User: How can a nanobody grip a site where greasy helix and loop side chains sit among polar groups that need hydrogen-bond partners? The target is a maltose/galactoside acetyltransferase domain-containing protein from Parabacteroides.

Target sequence: MKEINNYQRFLSGEYCNYLDAEVLEMIVKTQKCLSVLNDITTTEKERKEILSKMLGSIGIHSSIGYNFTCQCGKHIFIGEKTIINNNCTMMDENHIHIGDRVRLLAKKHKNTRPYIECKKGVNLIND

Starting nanobody: EVQLVESGGGLVRAGGSLRLSCAASLRGIDINKAYMGWFRQDPGKEREFVAAIRWSDGIISYPDSVKGRFTISKDNARNAVYLQMNNLKPEDTAVYYCAVYGESERTGILQFYWGQGTQVTVSS

Computed backbone of the complex, before any changes:
């Protein structure tokens, strides 16, 4: 019988142990990816490559704006033709699913911002 | 604001020992929910986990590459961590970074905070 290791459990959203080396190193990689993603000099081609590497998935023609922050990245799944506006924060300790053709817009209200924190799972679908 | 200052790096012969120190100003995070420790990095490579301690209960973790040779400890009063490195090998040569993984009290965002790094060089 093959035992599922802690990193696999973390990827499934079932487990969160920040003393696990693989989990910590993945989170550190995500922080580095975010730094490059949010650099204004990073090309659109580079941004696409970073998002594909950092996120669980991202569909074609989808985009994420500047000043994006997440914890893990690997718990974020985005469909096609979806636009995530600037200043979005996705604290993805658990899975965050955003469907196709979703428009997650920057706030227009005082003291609000796009913010998604998920410790239990979140689904956003645009019909 | 969070500030981390490492010290204690240097040049040592294989088989020798060094003790790294990290003094922290942890204003704005909840230390009792935080993890503090050490990563290391060779030029052009990703940062590698070396040691961490969960502040609340003192639970410690090491990768196999340093287990039995390195010891992390903490000083609750000073919000400091130390890394005792024994039986050093040339492959331990790297820049060593102190790190805190903690939640900002202002934003609720769990994130890494880094020191500037201290060079450890182990010669054969």

Model: It must cover the nonpolar patches without stranding the polar groups. All structures and binding outcomes here are computed rather than measured. Numbering runs sequentially along each chain, not by an antibody scheme, and each trial mutates the best nanobody so far, the working design.

User: Does Y35T+I53P+T107S favour or disfavour binding?

Model: It strongly disfavours predicted binding. In the starting design, CDR1's Tyr35 rests against target Tyr18 and Leu19, while the other two positions only graze the target. Losing the ring or straining CDR2 with proline could matter, but the variant has no reliable pose to inspect.

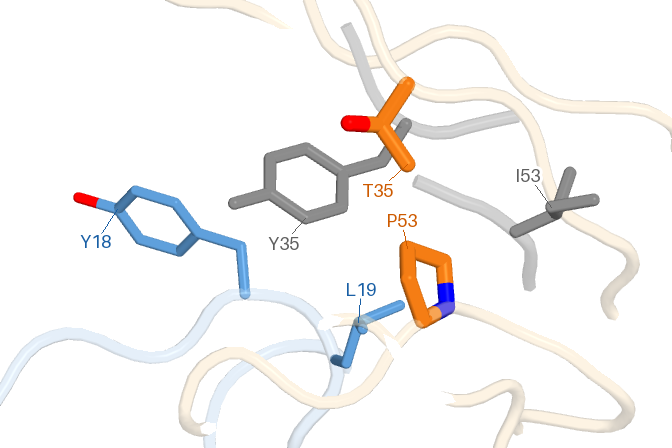
Y35T and I53P laid onto the earlier pose by target Tyr18 and Leu19, with old side chains gray, new ones orange and target residues blue. Throughout, dashed lines are the polar contacts of just the one model drawn; the description keeps to bonds found in a majority of the models.

User: Estimate whether Y35V+A52F+S61I improves, impairs or maintains binding.

Model: It likely maintains it. Binder Val35 keeps target Leu19 but loses Tyr18, and binder Ile61 cannot make serine's hydrogen bond to the Leu19 backbone. New packing, including CDR2's Phe52 against target Leu24, may compensate.

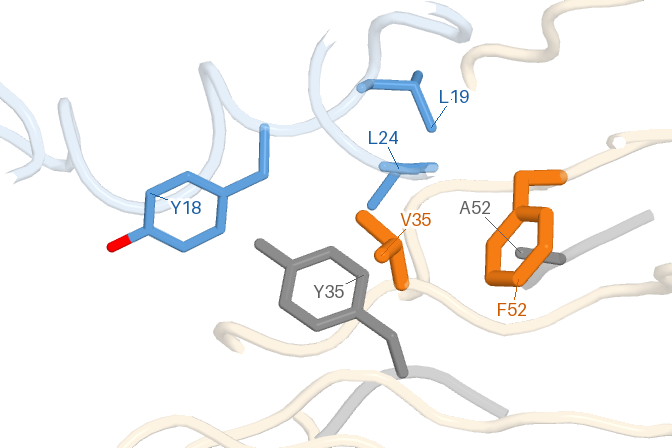
Y35V and A52F with target Tyr18, Leu19 and Leu24.

User: Is A52P+Y101I a stronger binder, a weaker one or no change?

Model: Much weaker, by prediction, with no trustworthy pose. CDR3's Tyr101 ordinarily packs against target Tyr18 and Ile27 and hydrogen-bonds to Gln71. Isoleucine offers neither ring nor hydroxyl, though the proline could also be responsible.

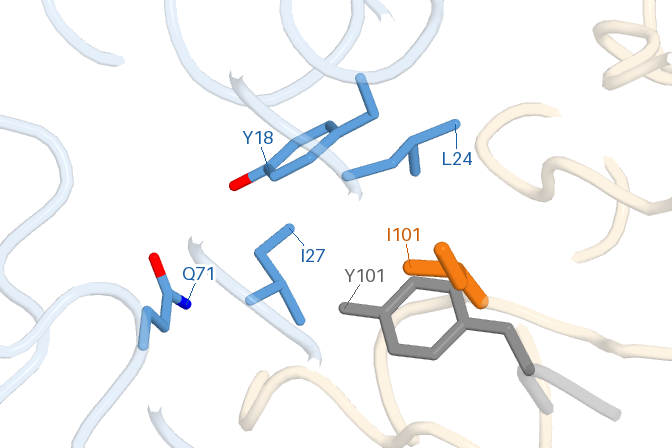
Y101I with target Tyr18, Leu24, Ile27 and Gln71.

User: How does S56A+I59S+I60Y stack up against the working design?

Model: Ahead in predicted binding, so it becomes the working design. In CDR2, Ser59 gives up most of isoleucine's contact with target Leu19, Tyr60 just brushes that residue, and Ala56 makes no lasting contact. This does not explain the gain.

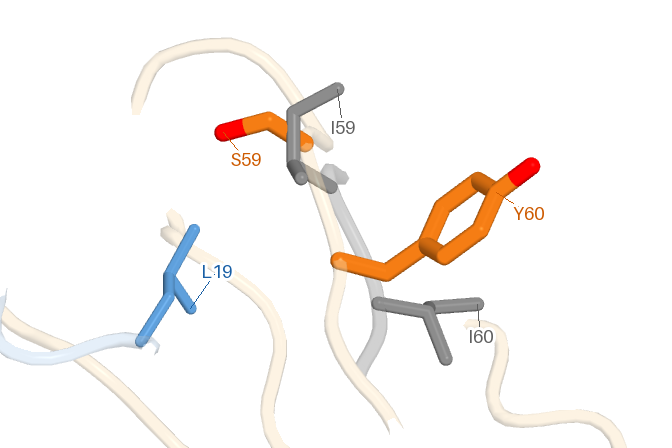
I59S and I60Y beside target Leu19.

User: What is the expected effect of A34S+Y35F+E103P?

Model: It is expected to diminish binding. Binder Phe35 covers target Tyr18 and Leu19 as tyrosine does, and binder positions 34 and 103 have no stable contact before or after. The cause is unclear.

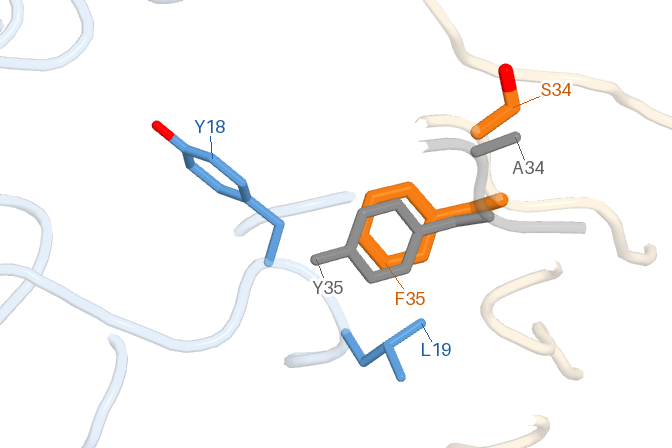
Y35F and A34S near target Tyr18 and Leu19.

User: Does binding get worse or better with Y35F+G102R+I109L?

Model: Much better, most likely, and all three are carried forward. Binder Leu109 extends isoleucine's contact with target Met91 to Cys70 and Gln71. Binder Tyr101 trades target Ile27 and Gln71 for Leu24 and a hydrogen bond to the Tyr18 backbone, while binder Glu103 also bonds to Tyr18. Phe35 keeps its partners and Arg102 has no steady one. CDR3 appears to settle differently, but no single mutation can take the credit.

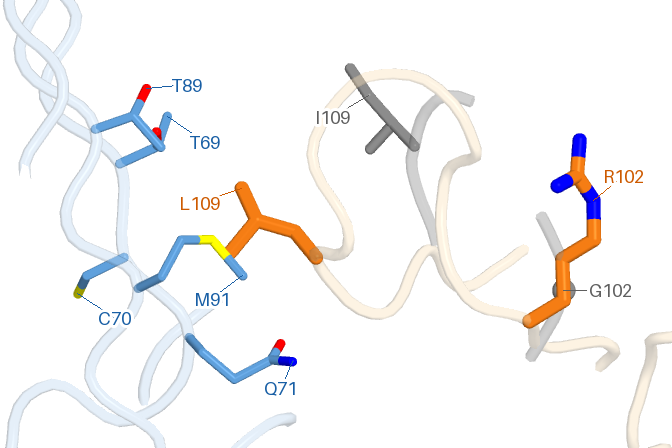
I109L and G102R, with the old binder laid onto the new pose, by target Thr69, Cys70, Gln71, Thr89 and Met91.

User: Does F35Y+L110A favour or disfavour binding?

Model: Neither, in the prediction. Binder Tyr35 packs like phenylalanine. Binder Ala110 loses leucine's packing on target Tyr18 and Ile27 but keeps its backbone hydrogen bonds to Gln31 and Gln71, suggesting that the main chain matters more here.

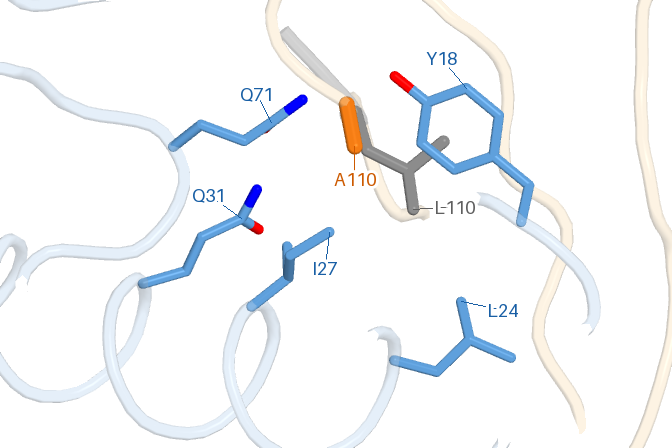
L110A with target Tyr18, Leu24, Ile27, Gln31 and Gln71.

User: Would A34S+E103P improve, impair or maintain binding?

Model: It likely improves it, giving a new working design. Binder Pro103 loses glutamate's hydrogen bond to target Tyr18 but still packs there, and Ser34 makes no steady contact. Binder Thr107 and Leu109 now reach target Thr89. Both mutations belong to an earlier losing trial, so their value may depend on the rearranged CDR3, which proline could stiffen.

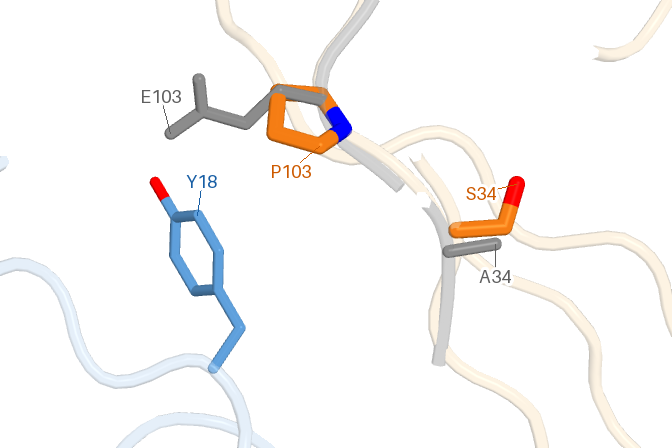
E103P and A34S with target Tyr18.

User: Which bin fits F35Y+S59I+Y60I: stronger, weaker or no change?

Model: No predicted change. Binder Tyr35 adds a hydrogen bond to the target's Tyr18 backbone, and binder Ile59 regains packing on Leu19 while Ile60 slips out of contact. Extra contacts need not bring a net gain.

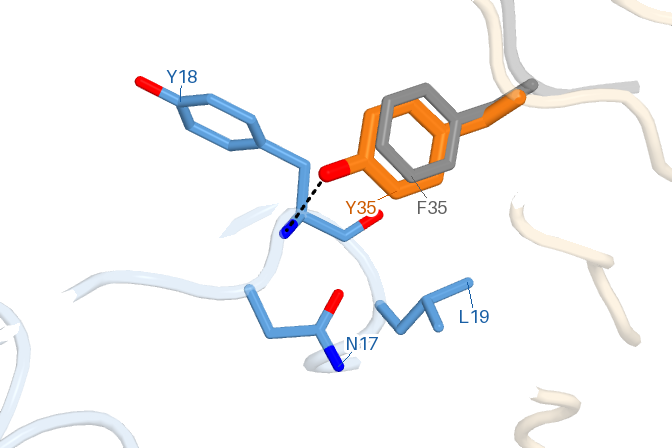
F35Y with target Asn17, Tyr18 and Leu19.

User: How does Y60S+S61Q+Y101A compare with the working design?

Model: Far behind in modelled binding. Binder Ser60 remains marginal, but Gln61 loses the hydrogen bond to target Leu19, and Ala101 loses the hydrogen bond to target Tyr18 and the packing on Tyr18 and Leu24. Since a level trial also lacks the bond from position 61, the missing ring is the likelier cause.

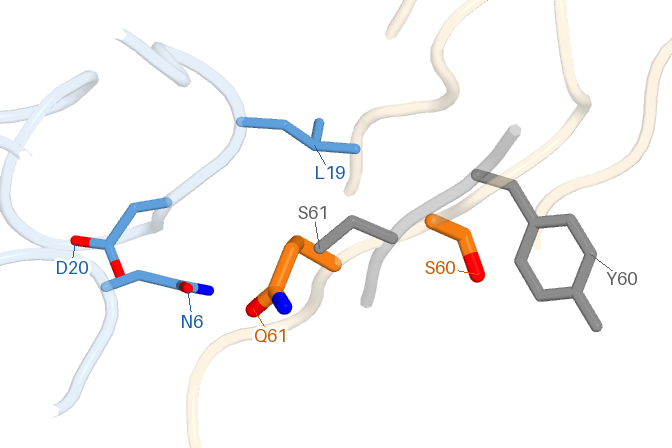
S61Q and Y60S with target Asn6, Leu19 and Asp20.

User: What effect is expected from F35Y+L110Y?

Model: Diminished binding is expected. Binder Tyr110 keeps the backbone bonds but swaps packing on target Ile27 for Gln71, and binder Pro103 leaves target Tyr18. F35Y keeps its packing and appears in two level trials, so the bulkier residue at 110 is the main suspect.

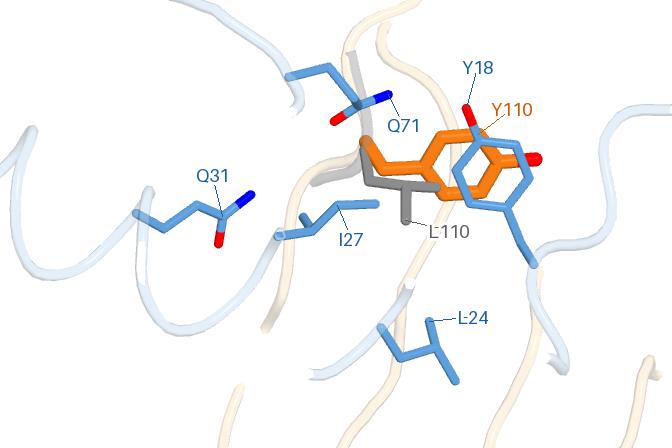
L110Y with target Tyr18, Leu24, Ile27, Gln31 and Gln71.

User: Is binding worse or better with A52L+R106Y?

Model: Much worse, most likely. Binder Leu52 reaches target Leu24, which alanine does not, while framework Phe49 loses that contact. Position 106 has no steady partner either way. Crowding is possible, but Phe52 is tolerated in an earlier combination, so size alone is a poor explanation.

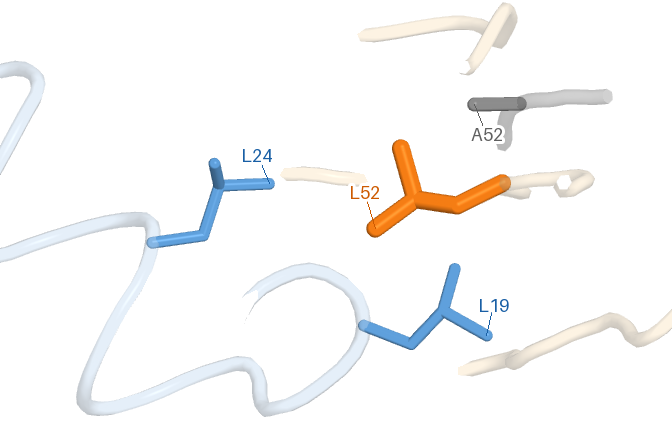
A52L with target Leu19 and Leu24.

User: Does F35L+A52S+S61N favour or disfavour binding?

Model: It is predicted to do neither. Binder Leu35 still covers target Tyr18 and Leu19, Ser52 remains peripheral, and Asn61 preserves the hydrogen bond to the Leu19 backbone. Each replacement seems able to do the old job.

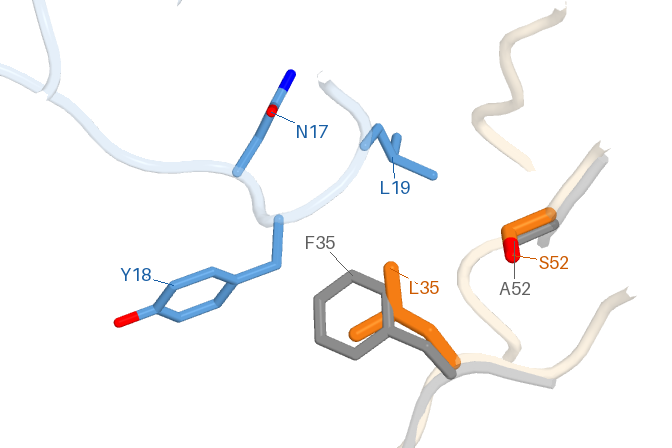
F35L and A52S with target Asn17, Tyr18 and Leu19.

User: Estimate whether Y101W+P103S improves, impairs or maintains binding.

Model: It likely maintains it. Binder Trp101, another aromatic hydrogen-bond donor, keeps the bond to the target's Tyr18 backbone and the packing on Leu24. Both it and binder Ser103 have less contact with Tyr18, at no evident cost.

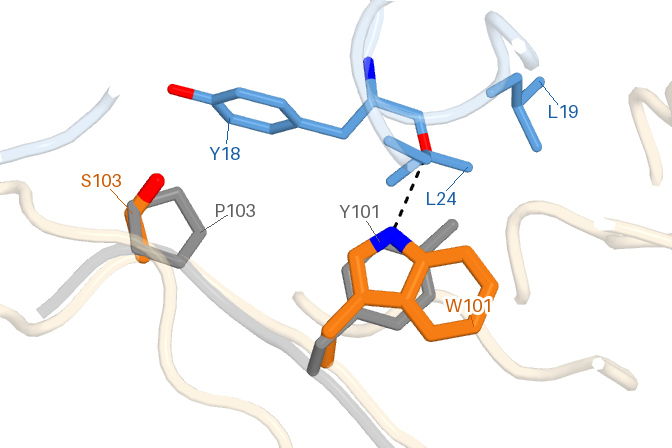
Y101W and P103S with target Tyr18, Leu19 and Leu24.

User: Is F35M+R54L+Y101I stronger, weaker or unchanged?

Model: A weaker binder is predicted. Binder Met35 keeps its partners and Leu54 gains packing on target Asn17 and Leu19. However, binder Ile101 holds only target Leu24, losing Tyr18, and binder Ser61 loses its hydrogen bond. Those losses plausibly outweigh the gain.

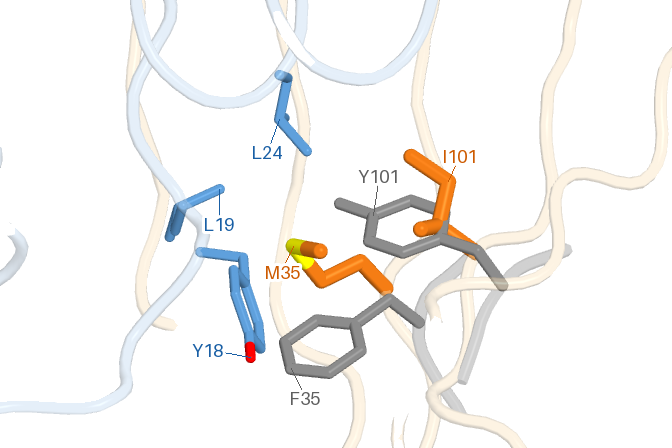
F35M and Y101I with target Tyr18, Leu19 and Leu24.

User: Where does R54W+G108D+L110F stand against the working design?

Model: Far behind in computed binding. Binder Trp54 loses arginine's faint contact with target Leu19, while Phe110 keeps leucine's contacts and adds target Gln71. Binder Asp108 places a charge by nonpolar target Met91 and removes glycine's flexibility. That or the ring at 110 could disturb CDR3, whose Thr107 loses its packing on target Thr89.

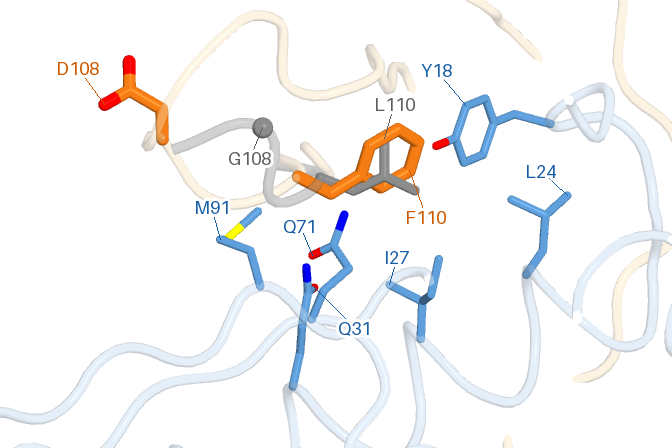
L110F and G108D with target Tyr18, Leu24, Ile27, Gln31, Gln71 and Met91.

User: What should Y60E+Y101W do to binding?

Model: It is expected to have no effect. Binder Glu60 gives up only a glancing contact with target Leu19, and Trp101 again bonds to the target's Tyr18 backbone and packs against Leu24.

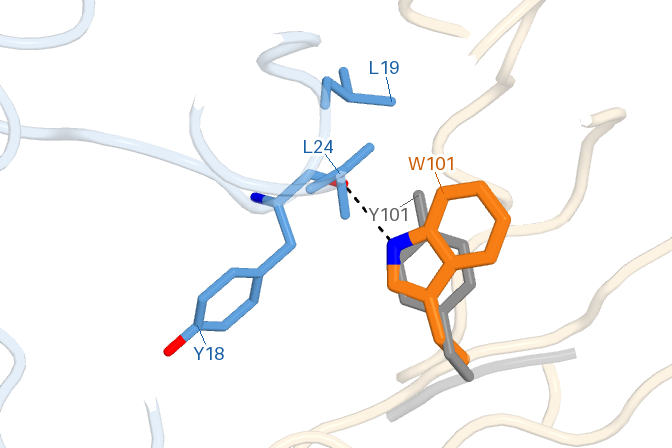
Y101W with target Tyr18, Leu19 and Leu24.

User: Which design is best overall?

Model: The one carrying A34S+Y35F+S56A+I59S+I60Y+G102R+E103P+I109L. It has a confidently modelled interface and is predicted to bind far better than the start.

Its sequence is: EVQLVESGGGLVRAGGSLRLSCAASLRGIDINKSFMGWFRQDPGKEREFVAAIRWADGSYSYPDSVKGRFTISKDNARNAVYLQMNNLKPEDTAVYYCAVYRPSERTGLLQFYWGQGTQVTVSS

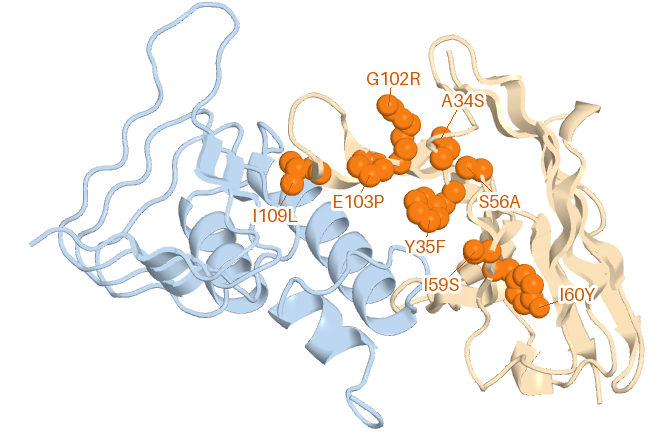
The whole final complex, with the target pale blue, the binder pale orange and side chains that differ from the start as orange spheres.

User: What does this target want from a binder?

Model: The predictions favour nonpolar cover for its Tyr18–Leu19 loop and neighbouring helix, secured by hydrogen bonds involving backbone groups. On the loop, binder position 35 accepts Phe, Tyr or Leu, position 61 suits Ser or Asn, and position 101 favours an aromatic donor, Tyr or Trp. Framework Phe39, Phe49 and Trp114, with CDR3's Phe112, cover the target helix around Leu24 and Val28.

In the best design, binder Pro103 rests on target Tyr18, and Leu109 reaches target Thr69, Cys70, Gln71 and Thr89. Binder position 110 bonds through its backbone to target Gln31 and Gln71, with Leu or Ala sufficing.

The predictions argue against Ala or Ile at binder position 101, aromatics at 110 and, more tentatively, Asp108, Leu52 or proline at 52 or 53. Each warning comes from combined mutations, so it remains an inference.